# Designing a nanobody against a proteasome alpha subunit

The target is proteasome subunit alpha type-7-1B, from Pterygota.

Target sequence: MSRFDESVNIYSDGHLLQVEYAQEAVRKGSTVGLRTKECVVLGVEKRAIDSLQIERTSRKIKKIDQHMAMTFAGLTADARVLVSRAQVEAQSHRLNFDRPASVEYITRYLARLKQTYTQSVARRPFGVSCLIGGFDEDGRPRLFQTDPSGIYYEWSANTTGRLGQTVNEYLEKNTAAISRTPDAASAMKHVVRALFTATSLDPASIELAVLRYWQPIEMVKPETLEYLLGVIKQEAVEEALTKAP

Starting nanobody, numbered sequentially along the chain: DVQLVESGGGLVQAGGSLRVSCAASGRTSSIYVMGWFRQAPGKEREFVAAINWKYGRAYYADSVKGRFTISRDSAKNTVYLQMNSLKPEDTAVYYCAAGVSRAKLLGGQEETYDYWGQGTQVTVSS

Predicted starting complex, target first:
């Protein structure tokens, strides 16, 4: 029964266990982000849960501001806190400076908040990896990822999730081609294909958002997702046929 | 305050080209973005194109991408819309708009724009 005192366990063995649980939750999720010259695409897996699938109907890609969105892998309750804090900070920035926050500004804010929780004996680490995408005022597309410890990096493409090595190999093979052909349709296809290598997909199992300079965040409709999945499945069949012995 | 005057509208055959322009006067140093909207008979006004005044970055509605080009002449405080490969569905009144708030970042939204011109008619015959 020593485990029923969570504050003691947090500052000794319990703290290590909570960190491990948070890291495991992040590893079980799948997110993909891709930045091109024209857009930023965010994709996330919505894992199926049995007949009680209330989480499948909730959005995992969240608007932070008109020019910025975030998705996550890990604990949904922790993500909701971080989304709420980012939204408030973005609004405060607009009020204080009469201009929107840069993507890096919000990313750094969240990273510092995570660092505070990692270092505090009274709190546990946030169990979430965040992927933040958007556009700065000058029209530059930006994509950042923060881990549970509060370290962050900027990426041209980033993935988290179960089969991360396989997905990274796909992105590495295709990132240069994507950078040269910056249309949103190609970017969406690459993100869905990356998610497809990490999981068995149907349209209800993924969320996809496209961010474009000066446009509202586009949540990709199920019809478009069905089309993209069909194209990717057909390409996989064609590849298997050409490689048959 | 900013005043906007469009010019260059007219009648053109399908497949043809036309250039409309919009001259801004008044407190033009405050302009952050300029854009074009259009309204066909019986339809809601829709976004066509916008240009960020400081950085020159242009953005287009999908229906005109590749056919229309927005450009600016900062010395004359004028924005242009070059319309190529015109189709009958491009027939509309074309409105110039200017926005002065840097806190608004949705160039395709009417709410971003604070000042509007009177419009110029473009008619594309089949």

All structures and effects on binding described here are computed, resting on a prediction of the interface and not on measurement.

## Side chains around the target's loops

The first variant, Y59K, is predicted to bind much more weakly than the parent sequence, meaning the best design so far. The binder's Y59, in CDR2, rests against Q215 in a loop of the target. Lysine trades a broad aromatic ring for a flexible, charged chain that may cover this spot less well. The variant has no reliably modelled binding position, however, so its new contacts are unknown.

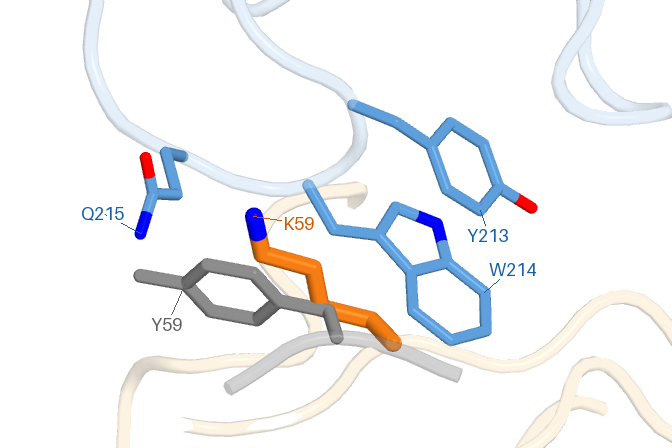
Y59K is shown beside target residues Y213, W214 and Q215, with the old side chain in gray, the new one in orange and the target's residues in blue. Only one of the repeated predictions is pictured each time, with dashes for its possible hydrogen bonds; the text counts only contacts that most of the models share.

For Y59R/L105D/G107S, the predicted effect is strongly negative. Besides removing the tyrosine, this variant alters CDR3, where L105 lies against the target's H67, P100 and W214, and G107 forms a backbone-to-backbone hydrogen bond with W214. Aspartate is a plausible misfit among those rings, since burying a charge is costly. Without a dependable model of the complex, though, no single replacement can be blamed.

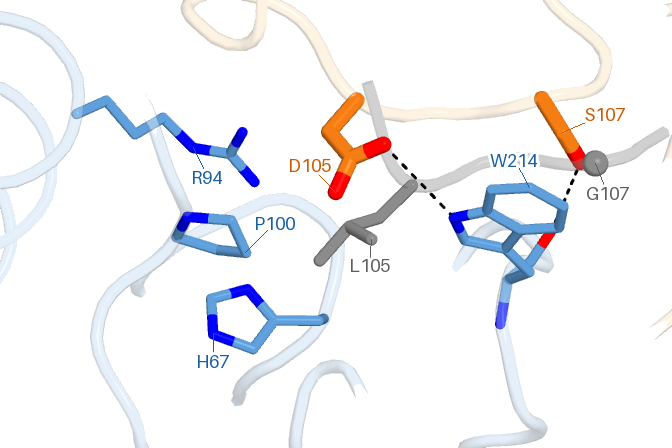
L105D and G107S are shown with target residues H67, R94, P100 and W214.

With Y55N, predicted affinity decreases. The tyrosine, in CDR2, leans on the target's D138, while the variant cannot be placed on the target with certainty. Asparagine is smaller and more polar, so it may offer too little nonpolar surface at this position.

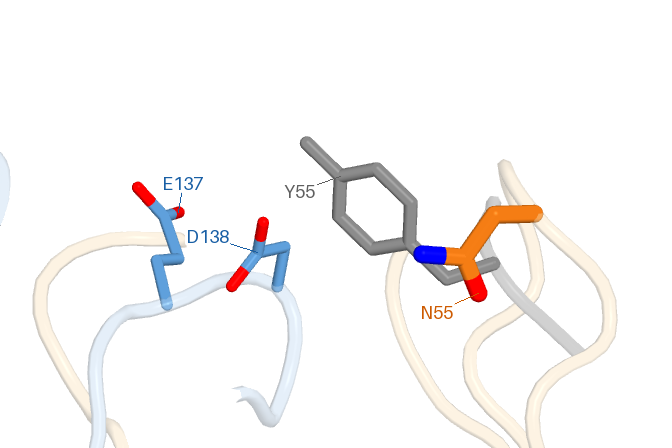
Y55N is shown near target residues E137 and D138.

The L106W variant is predicted to bind more weakly. In the parent sequence, this CDR3 leucine nestles against the target's Q66, Q215 and P216. A large, rigid indole may not fit the same space, although the variant's placement is too uncertain to show a clash.

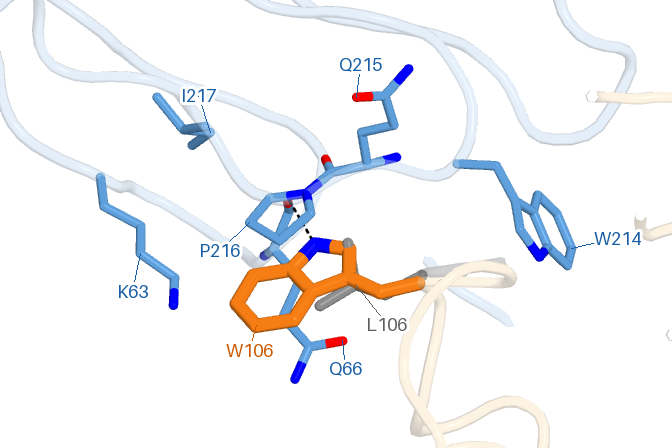
L106W is shown among target residues including Q66, Q215 and P216.

Y32L, in CDR1, sharply decreases predicted affinity. The tyrosine only grazes the target's E137, Y213 and W214, and the leucine variant yields no trustworthy complex. Such light contacts do not explain so large a loss, but the ring might help hold the binder's loops in shape.

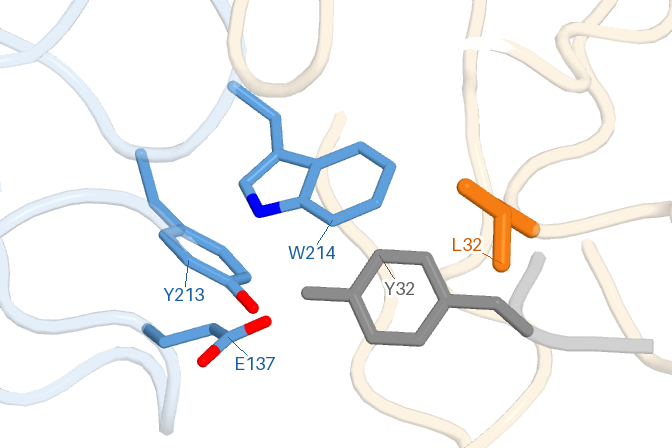
Y32L is shown beside target residues E137, Y213 and W214.

Reversing a charge in CDR3 with R102E has a strongly negative predicted effect. The binder's R102 forms a salt bridge with the target's E137, while also lying near the like charge of the target's R99. Glutamate could in principle pair with R99, but it would give up the bridge and face an acidic neighbor. No settled binding position emerges, which suggests that pairing with E137 matters more than avoiding R99.

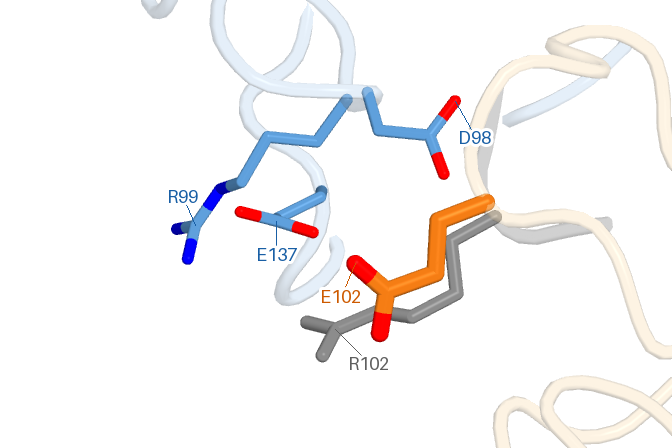
R102E is shown with target residues D98, R99 and E137.

The N52Y/Y55N/G107L variant is predicted to bind far more weakly. In the parent sequence, N52 of CDR2 hydrogen-bonds to the target's Y213 and touches W214, Y55 meets D138, and G107 bonds to the W214 backbone. Larger side chains at 52 and 107 could crowd the target's loop, and Y55N is already unfavorable alone. The variant's contacts cannot be read reliably, so each replacement's share is unknown.

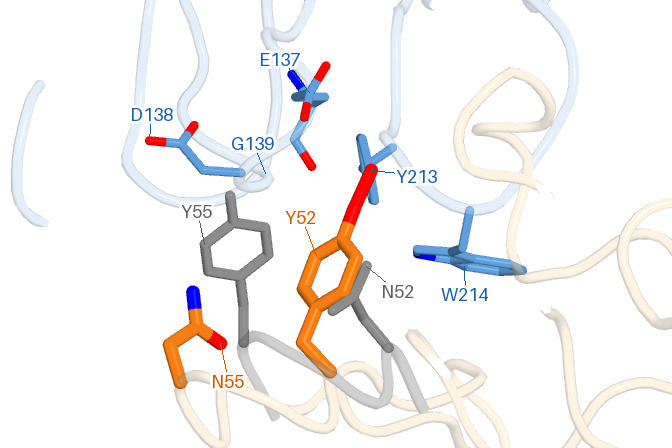
N52Y and Y55N are shown near target residues E137, D138, G139, Y213 and W214.

Y55I leaves predicted affinity essentially unchanged, and the parent sequence keeps its tyrosine. Where the ring rests on the target's D138, isoleucine only brushes D138, G139 and Y213. Taken with Y55N, this suggests that position 55 needs some nonpolar bulk, but not necessarily a ring.

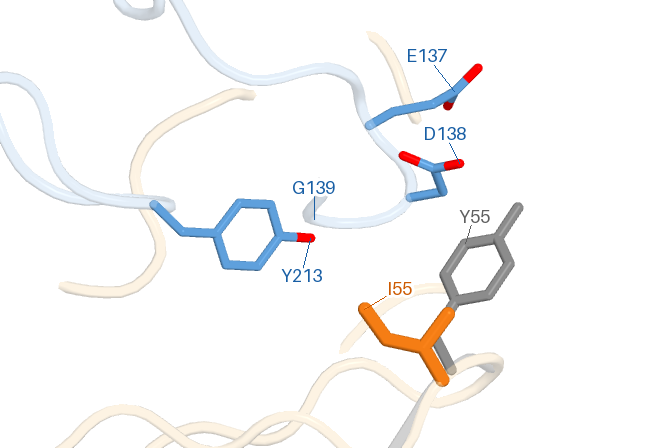
Y55I is shown beside target residues E137, D138, G139 and Y213.

## The surface around the target's W214

With V33K, in CDR1, predicted affinity increases, and the replacement is carried forward. Both valine and lysine touch the target's W214. Lysine can lay its long hydrocarbon stem along an indole, and its charge can interact favorably with an aromatic face. New hydrogen bonds also appear elsewhere: from the binder's Y32 and the L105 backbone to W214, and from N52 to the target's E137 backbone. The gain may therefore reflect a better seating of the whole interface.

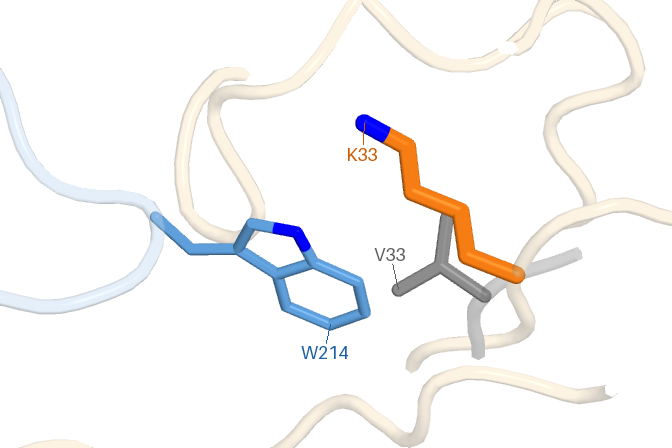
V33K is shown against the target's W214.

The L105I variant is predicted to bind more tightly and becomes the parent sequence. Isoleucine keeps the same contacts with the target's H67 and P100 and the same backbone hydrogen bond to W214, so the contacts do not explain the gain. Branching closer to the backbone may subtly improve the fit or steady CDR3.

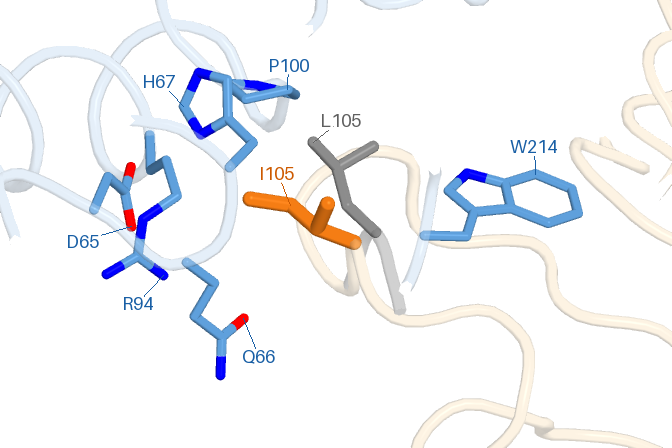
L105I is shown among target residues including H67, P100 and W214.

On this parent sequence, the predicted effect of Y59R alone is strongly negative. The tyrosine now lies against both W214 and Q215 of the target, whereas the arginine variant has no credible modelled position. As with lysine earlier, a flexible cation seems unable to stand in for the ring with these neighboring residues in place.

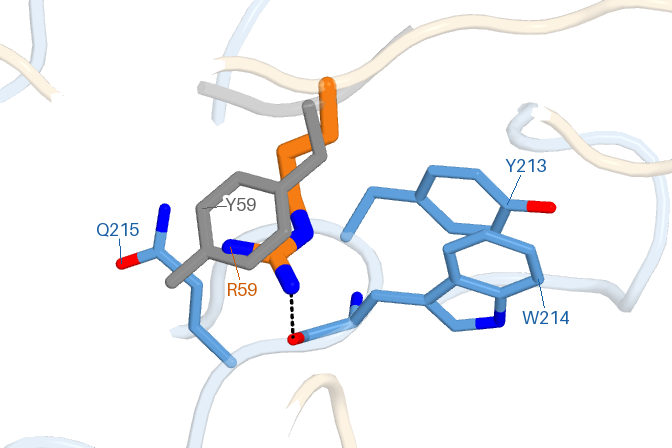
Y59R is shown beside target residues Y213, W214 and Q215.

G108A, in CDR3, decreases predicted affinity. The glycine scarcely meets the target's W214, while alanine forms a backbone-to-backbone hydrogen bond with it, and the binder's K65 gains a salt bridge with the target's E38. These additions do not account for the loss. Glycine may allow a backbone shape that alanine strains, a reminder that extra contacts need not improve a design.

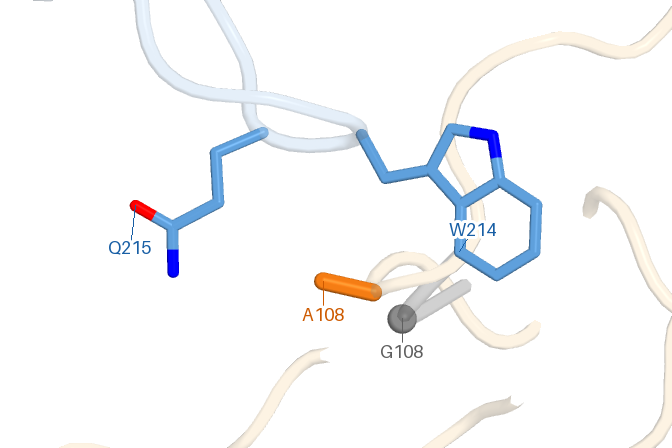
G108A is shown next to target residues W214 and Q215.

At the same position, G108H is predicted to bind much more weakly. The glycine's faint contact with W214 gives way to a complex too uncertain to interpret. Since histidine fares worse than alanine, this part of CDR3 appears to need glycine's flexibility or small size.

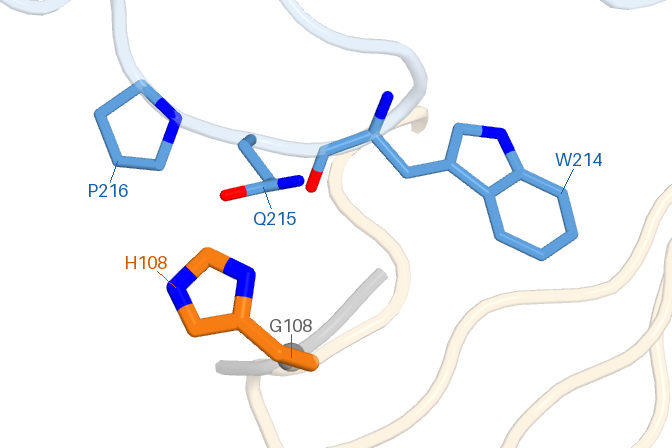
G108H is shown near target residues W214, Q215 and P216.

For R57K/Y59R/G107A, the predicted effect is positive, and all three replacements enter the parent sequence. In CDR2, K57 keeps the arginine's contacts with the target's G139 and Y213 but loses its hydrogen bond to the G139 backbone. R59 touches W214 and Q215 as tyrosine did, and adds a hydrogen bond to the W214 backbone. A107 retains the glycine's backbone bond and also presses against W214, presumably through its methyl group.

Because Y59R alone is strongly unfavorable in the same parent sequence, its effect evidently depends on one or both companions. Perhaps the smaller lysine makes room for it, or alanine steadies the contact with W214. No single replacement can be credited with the gain.

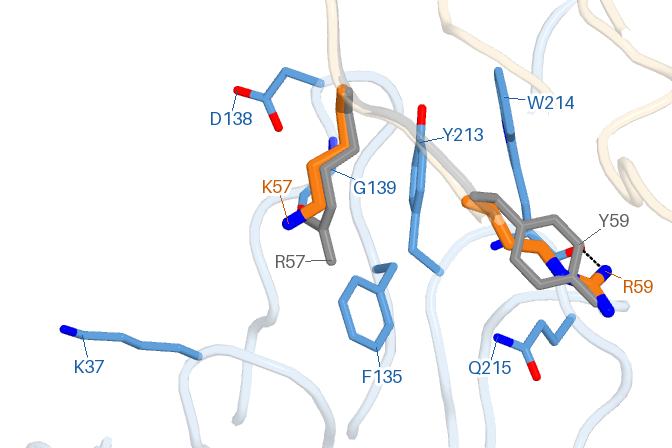
R57K and Y59R are shown with target residues including G139, Y213, W214 and Q215.

## Contacts near the target's E137 and R94

N52L greatly decreases predicted affinity. The asparagine hydrogen-bonds to the target's E137 backbone and to Y213, while touching W214. Leucine is similar in size, but its side chain cannot make those bonds, and the variant has no dependable position on the target. Together with the earlier variant containing N52Y, this suggests a need for a compact polar group.

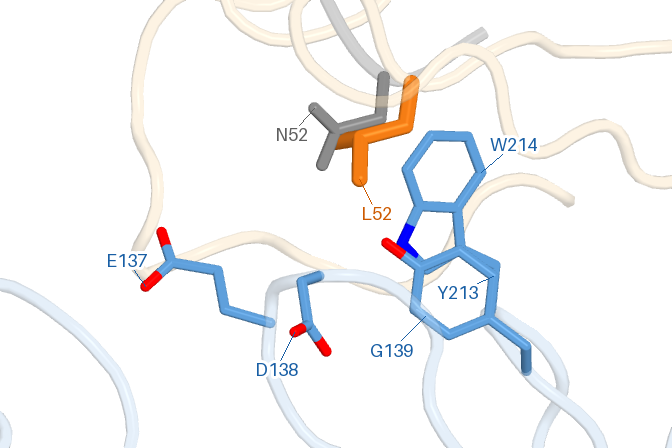
N52L is shown among target residues including E137, Y213 and W214.

The A103L variant, in CDR3, is predicted to bind more tightly and is kept. In the parent sequence, alanine touches only the target's D98. Leucine reaches R94, in a target helix, as well as D98 and R99, and restores a backbone hydrogen bond to R94 seen in the starting design. Although these residues are charged, their hydrocarbon portions offer a surface that leucine can cover. This apparently outweighs losing the hydrogen bond from the binder's S101 to D98 and the contact of I105 with P100.

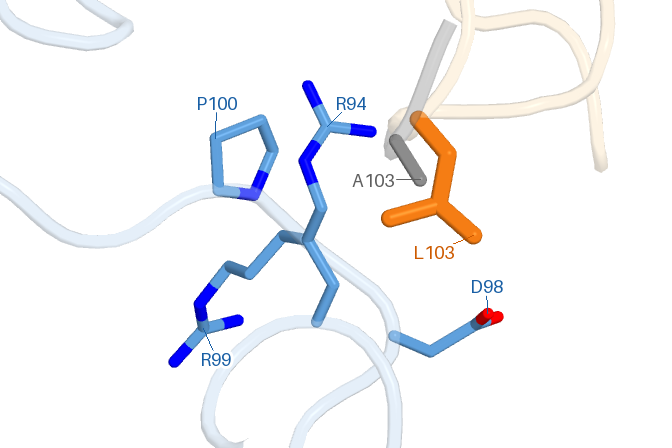
A103L is shown with target residues R94, D98, R99 and P100.

## What the target wants from a binder

The best design overall carries V33K/R57K/Y59R/A103L/L105I/G107A. It is predicted to bind far more tightly than the starting nanobody, and its interface is modelled with confidence.

Final sequence: DVQLVESGGGLVQAGGSLRVSCAASGRTSSIYKMGWFRQAPGKEREFVAAINWKYGKARYADSVKGRFTISRDSAKNTVYLQMNSLKPEDTAVYYCAAGVSRLKILAGQEETYDYWGQGTQVTVSS

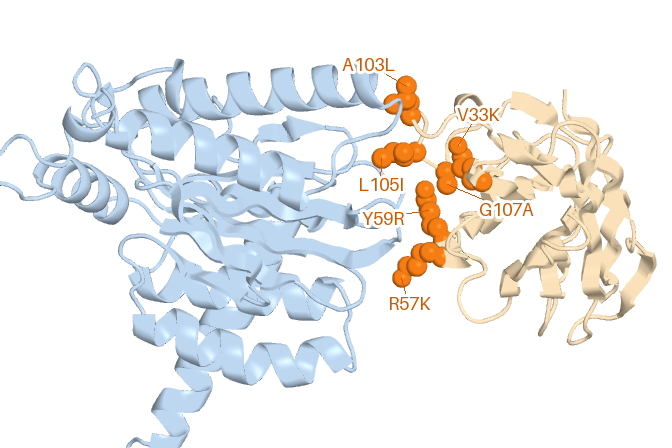
The final complex is shown with the target in pale blue, the binder in pale orange and the side chains that differ from the start as orange spheres.

The predictions favor a binder that surrounds the target's W214, as Y32, K33, A50, N52, R59 and A107 do, combining close contact with hydrogen bonds. Position 32 favors its aromatic ring, 33 a long lysine, and 52 a small amide that bonds to the target's E137 and Y213. Arginine at 59 is favored only in the company of K57 and A107.

Around this center, the predictions favor a positive charge at 102 for the target's E137 and some nonpolar bulk at 55 beside D138. CDR3 does best with aliphatic side chains: leucine at 103 against R94, D98 and R99, isoleucine at 105 against Q66 and H67, and leucine at 106 against Q66, Q215 and P216.

The predictions argue against an acid at 102, tryptophan at 106, leucine at 32 or 52, asparagine at 55, replacing Y59 with a cation on its own, and adding a side chain to G108.